# Side-chain edits in a minibinder against a bacterial nucleoside 2-deoxyribosyltransferase

This site on a bacterial nucleoside 2-deoxyribosyltransferase combines nonpolar helical surface with loops and charged side chains. A binder must cover the former while accommodating polar groups that would otherwise meet water. All structures and outcomes here are computed, and none has been tested experimentally.

Target sequence: MLGESKNAGHLIAFVAMPFSEKSKEHATGYFDEVLKHLITPAAVKANFNARTAKKAGSEVIQSTIVNDLDTADLVIVDLTEHNPNVLFELGMRIAFNKPVCLIRAKGTAPIFDIDHMLRVYDYNPSLWASTLLTDVPALSEFITETWKNKDTERSYLNILRENK

Starting binder: MDRRKIEKAAMAFFHIFSATFNYFNSGDDSEYDEEFRELFEELMEKLEKLFEDFQKSGGGDEDLEKFMKKKDKIFDEFEDKMEEKLEEEQ

Co-folded model of the target and the binder:
Amino acid sequence: MLGESKNAGHLIAFVAMPFSEKSKEHATGYFDEVLKHLITPAAVKANFNARTAKKAGSEVIQSTIVNDLDTADLVIVDLTEHNPNVLFELGMRIAFNKPVCLIRAKGTAPIFDIDHMLRVYDYNPSLWASTLLTDVPALSEFITETWKNKDTERSYLNILRENK
Amino acid sequence: MDRRKIEKAAMAFFHIFSATFNYFNSGDDSEYDEEFRELFEELMEKLEKLFEDFQKSGGGDEDLEKFMKKKDKIFDEFEDKMEEKLEEEQ
Repeated sequence: MLGESKNAGHLIAFVAMPFSEKSKEHATGYFDEVLKHLITPAAVKANFNARTAKKAGSEVIQSTIVNDLDTADLVIVDLTEHNPNVLFELGMRIAFNKPVCLIRAKGTAPIFDIDHMLRVYDYNPSLWASTLLTDVPALSEFITETWKNKDTERSYLNILRENK
Repeated sequence: MDRRKIEKAAMAFFHIFSATFNYFNSGDDSEYDEEFRELFEELMEKLEKLFEDFQKSGGGDEDLEKFMKKKDKIFDEFEDKMEEKLEEEQ
């Protein structure tokens, strides 16, 4: 059913995103700001309760991450910085053949196969209040469209496996 | 955990990550050098070996937990080496 069942009408979105402690391209805490001011508000507008694996780094947490990737209604993946753990989690979600919503900061280098086969939302990395007034509703619509079309969209796994 | 799902996840990850690396390593003015290529190849070798070990296991929950923990250590080592290399070039 719903994850923690906090609200009967809410769906669960698991967010796979970089941790900023090791990034040289963005200030410490930048991805925390992306989560707080962009992803979470956009997901809530689209009727999703957003969760991350940030506090799930313990030994027990590893199997919890796999379970969250398998059971979440949607997985939102931030491709910014091409973080290898995030890309691995994307691979797992694709393998589970379940809905995925791809985002990245404008200016992030494209991943050729992904950009030709899947939609990616490019958000403004500045996170200015005026910019967020545009990005939050637009990302919310992007999430809603992804969810609406989840049963009719071409799966990345099928493309990798058979048809290239 | 279904063994086939893990195989498909590995295929998807290797494809995505290889495409990312080739993009960064393709131009005349590439930001990567031979040391970055060696780090990438080392990462891929360790992950392939780890995947082979998982395929030889029973594929149960305990085996998956061990796989995920080793994967995290491999990624942490790779990221540390990449960060050190980037700092040296700054």

The 90-residue binder meets the target mainly through helices 1 and 3. Each design edits the template, meaning the best binder so far, and is compared with it.

## 1. E65W and F67W

E65W with F67W comes out far behind in the prediction. In the template's helix 3, E65 touches target Q62 and hydrogen-bonds to the S63 backbone, while F67 rests against target F88. The variant cannot be placed reliably. Two bulky indoles may crowd the interface, but their effects cannot be separated. Neither is kept.

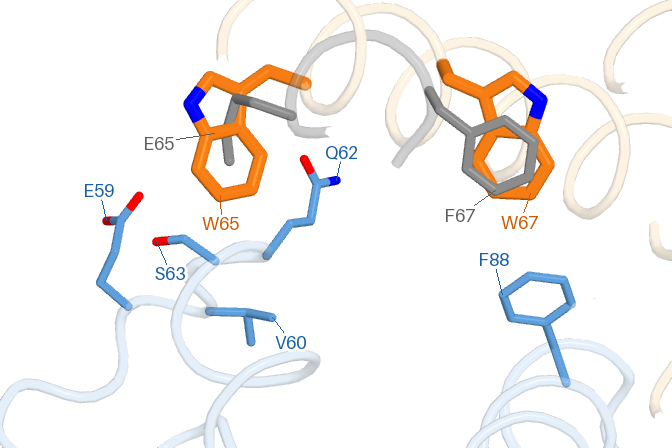
E65W and F67W near target Q62, S63 and F88, with old side chains gray, new ones orange and target residues blue. In every panel, a dashed line is a polar contact in that particular model; the description keeps to bonds found in a majority of the models.

## 2. E79Q

E79Q makes no appreciable difference to the prediction. This helix 3 position keeps its contact with target P84 but loses a hydrogen bond to N83. Neither that bond nor the negative charge appears essential, and the template stands.

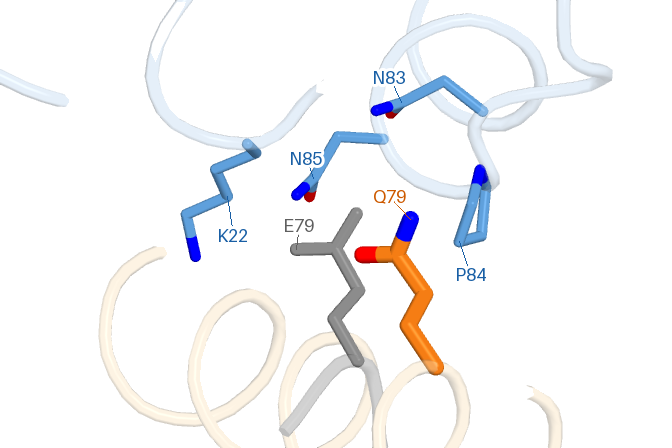
E79Q beside target N83 and P84.

## 3. K5I

K5I outperforms the template in silico. In helix 1, lysine forms a salt bridge with target D70 and lies against F96. Isoleucine gives up the bridge and touches both A95 and F96, while binder F13 gains target P84. Covering this nonpolar patch is probably worth more than the ion pair. K5I is carried forward.

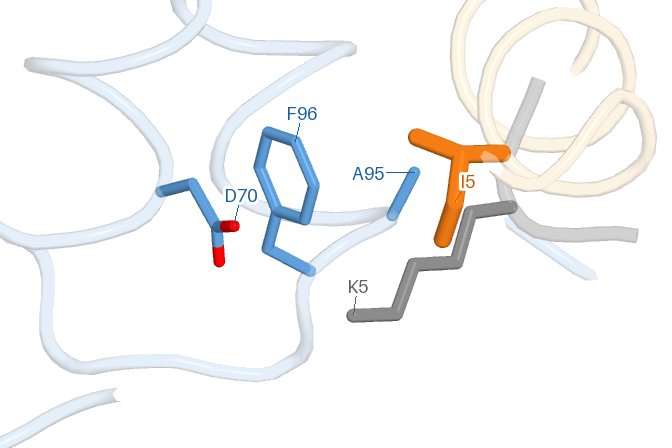
K5I with target D70, A95 and F96.

## 4. A19G

A19G is predicted to be harmless, though no improvement. The helix 1 alanine only grazes target I111, F112 and D113, whereas glycine makes a backbone-to-backbone hydrogen bond with F112. Binder T20 gains target I111, and binder F24 loses target H82. These changes may cancel, and the template keeps alanine.

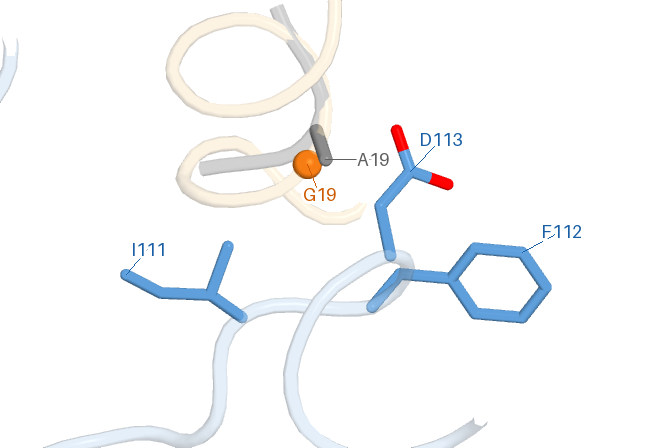
A19G next to target I111, F112 and D113.

## 5. A12E

The calculation disfavors A12E. In helix 1, alanine sits against target G91, I94 and L160. Glutamate keeps G91 and I94 and exchanges L160 for R161, without forming a salt bridge. The likely cost is stripping water from a carboxylate in a largely nonpolar spot. The edit is dropped.

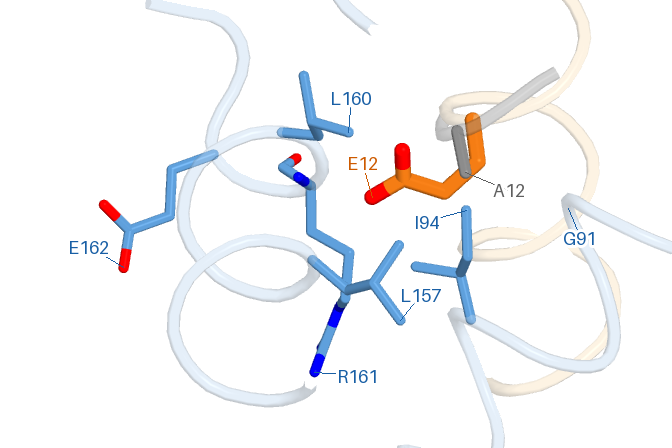
A12E among target G91, I94, L160 and R161.

## 6. I5P, F17Y and Y23E

Together, I5P, F17Y and Y23E underperform in silico. Proline retains target F96 but loses A95, and may disturb helix 1. Further along that helix, Y17 meets target P84 and L87 as phenylalanine does, bringing a hydroxyl to a nonpolar surface. In the following loop, glutamate loses tyrosine's contacts with target A109 and P110. Any of these could contribute, and none is retained.

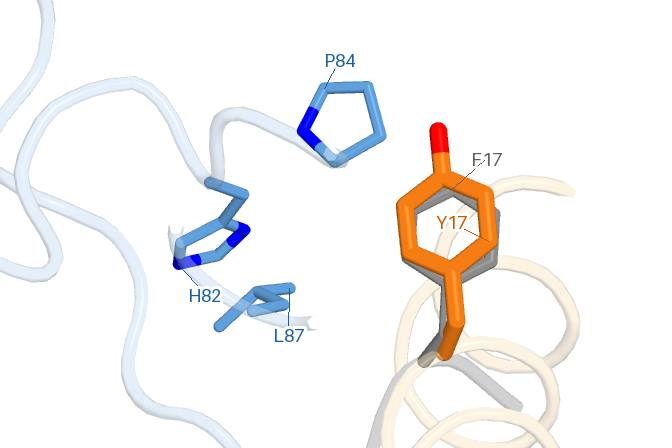
F17Y near target H82, P84 and L87.

## 7. M1V, A9V and F75Y

The combination of M1V, A9V and F75Y is predicted to be very harmful. In the template, terminal M1 only skims target V66, M92 and F96. A9 in helix 1 touches target M92, and F75 in helix 3 covers target P84, N85 and F88. No dependable binding arrangement emerges for the variant. Crowding by V9 or a poorly accommodated Y75 hydroxyl is conceivable, but unproven. The template is unchanged.

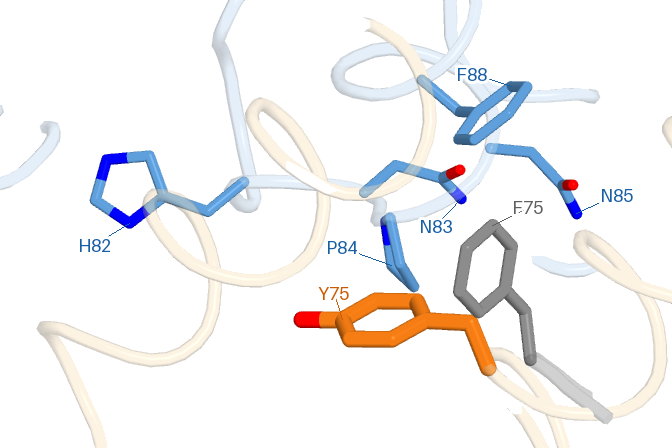
F75Y, with the variant laid onto the template's pose, near target P84, N85 and F88.

## 8. K69E

K69E comes out level with the template. The helix 3 lysine makes only glancing contact with target Q62, and glutamate puts a negative charge near target E59. Water may screen the repulsion at this apparently peripheral position. Lysine stays.

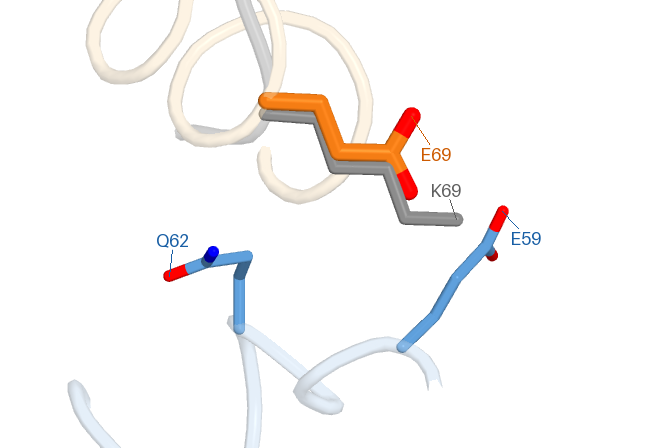
K69E near target E59 and Q62.

## 9. Y23F and E79Y

Y23F with E79Y comes out behind in the prediction. Phenylalanine in the binder loop fails to hold tyrosine's contacts with target A109 and P110. Y79 touches target P84 just as glutamate does, so its ring finds no new partner. Binder D80 gains a salt bridge to target K22, evidently without making up the deficit. The lost loop contacts echo design 6, though neither design isolates position 23. Both edits are discarded.

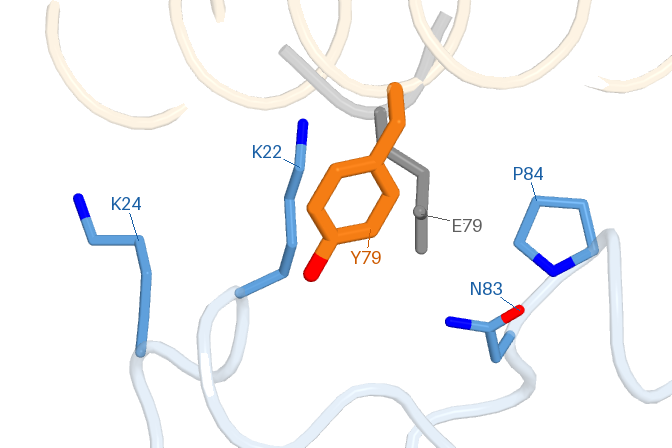
E79Y with target K22, N83 and P84.

## 10. A12I and E79Q

The calculation favors A12I with E79Q. Isoleucine keeps alanine's contacts with target G91 and I94, loses L160, and reaches A95 and R161. Q79 still touches target P84, while binder F24 loses target H82 and A109. Because E79Q alone is neutral in design 2, A12I is the likelier source of the gain. Set against A12E, this suggests room for a larger side chain if it is nonpolar. Both edits enter the template.

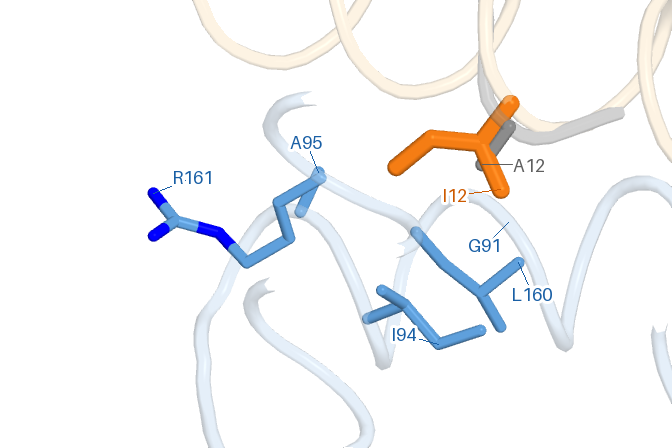
A12I among target G91, I94, A95 and R161.

## 11. E65M and K69R

E65M and K69R leave the prediction essentially unchanged. Methionine replaces glutamate's hydrogen bonds to target Q62 and S63 with simple contact against both. Arginine finds no lasting partner where lysine brushes Q62, and binder F24 regains target H82 and A109. The hydrogen bonds from position 65 seem replaceable. Neither edit is adopted.

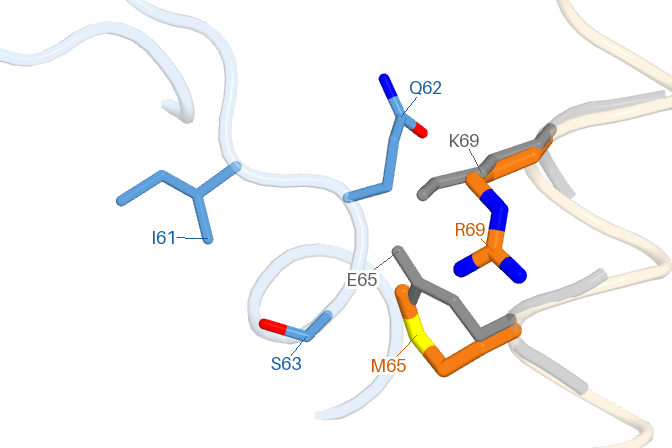
E65M and K69R near target I61, Q62 and S63.

## 12. A9G, F51L and F75Y

A9G, F51L and F75Y are jointly predicted to be harmful. Glycine reduces alanine's contact with target M92 to a graze. Both L51 in helix 2 and Y75 lose the phenylalanines' contacts with target F88, although Y75 keeps P84 and N85. Binder M68 shifts from target M92 to F88, and binder I6 gains target V66 and M92. Poorer coverage of F88 is a plausible cause, but no single edit can be blamed. The template stands.

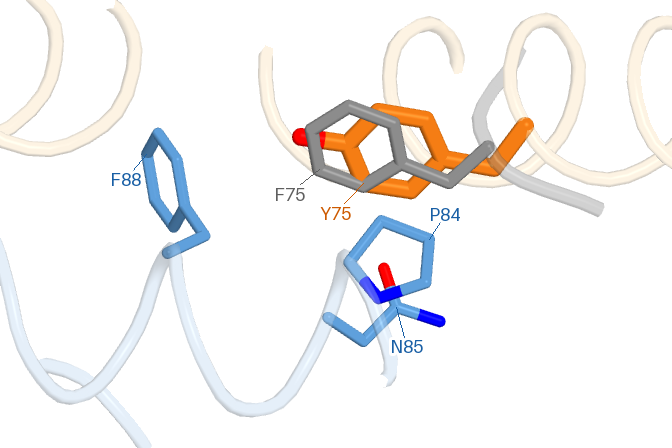
F75Y beside target P84, N85 and F88.

## 13. A19S, F75L and E83I

With A19S, F75L and E83I, the design comes out ahead in the prediction. Serine contacts target D113, where alanine only brushes I111. Leucine preserves phenylalanine's contacts with target P84, N85 and F88, so an aromatic ring seems unnecessary. In helix 3, position 83 loses its charge and moves from target K24 to K22. Binder H15, T20 and E65 gain target N163, I111 and I61 respectively, while binder Y23 loses target A109. The credit cannot be divided, and all three edits are kept.

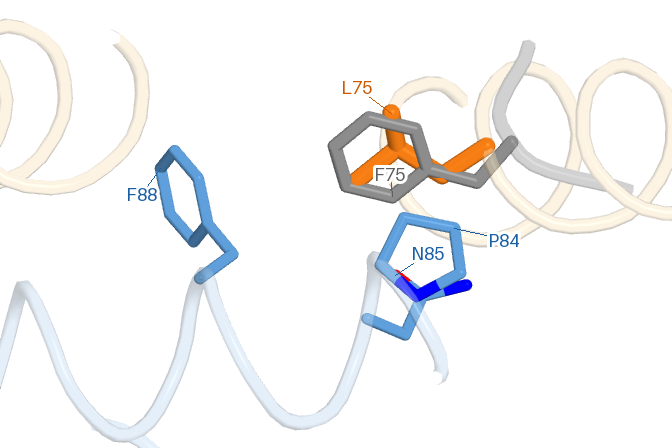
F75L against target P84, N85 and F88.

## 14. I83T

I83T performs much like the template in silico. Threonine, also branched but more polar, keeps the contact with target K22. Binder D80 gains K22 and binder E87 hydrogen-bonds to the target K24 backbone, while binder H15 loses target N163. Position 83 apparently need not be strongly hydrophobic. Isoleucine remains.

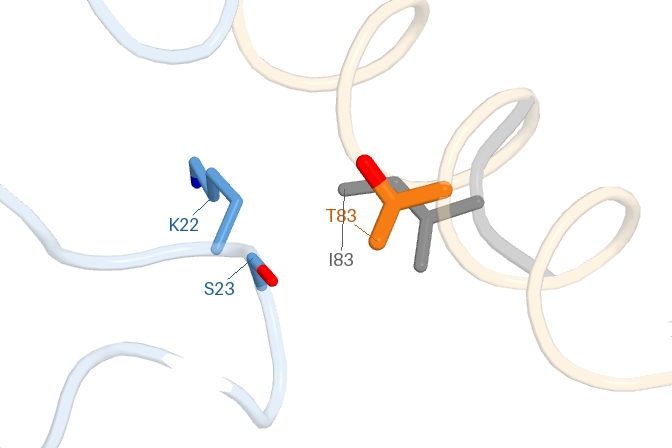
I83T beside target K22 and S23.

## 15. F67M and D72W

The calculation is indifferent to F67M with D72W. Methionine loses phenylalanine's contact with target F88. In helix 3, tryptophan drops aspartate's side-chain hydrogen bond to target N85, but keeps the contact and the backbone hydrogen bond, and adds Q62. Binder I16 and T20 lose target L87 and I111, while binder F78 gains target P84. Gains may offset losses, and neither edit is kept.

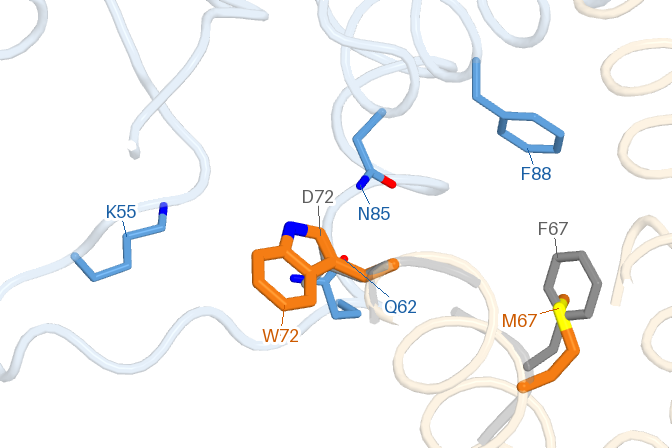
F67M and D72W near target Q62, N85 and F88.

## The best design and what the predictions favor

Design 13 is the best overall. It carries K5I, A12I, A19S, F75L, E79Q and E83I, comes out far ahead of the starting binder in the prediction, and has a confidently modelled interface.

Final binder: MDRRIIEKAAMIFFHIFSSTFNYFNSGDDSEYDEEFRELFEELMEKLEKLFEDFQKSGGGDEDLEKFMKKKDKILDEFQDKMIEKLEEEQ

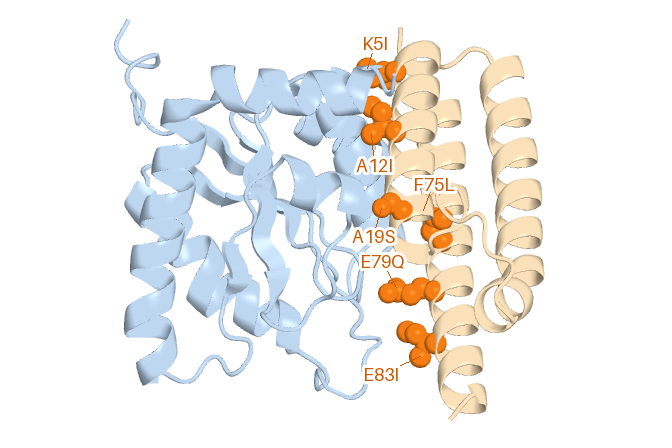
The final complex, with the target pale blue, the binder pale orange and side chains that differ from the start as orange spheres.

The predictions favor nonpolar side chains along the target helix running from P84 to F96. Isoleucine suits binder position 5 beside target F96, and position 12 over target G91, I94 and A95. Binder A9 and M68 meet target M92, and binder I16 reaches target L87, L90 and I114. Binder F13, F51, F67 and L75 surround target F88.

Polar contacts border this core in the model. Binder H15 hydrogen-bonds to target D113 and N163, binder K71 and D72 to target N85, and binder D76 and D80 form salt bridges with target K22. Most of these are not tested individually. Binder positions 69 and 83 tolerate the substitutions tried, and position 79 accepts glutamate or glutamine.

The clearest thing to avoid is a negative charge at binder position 12. With less certainty, since the edits come in groups, the predictions also discourage tryptophans at both 65 and 67, proline at 5, tyrosine at 75, and replacing A9 or Y23.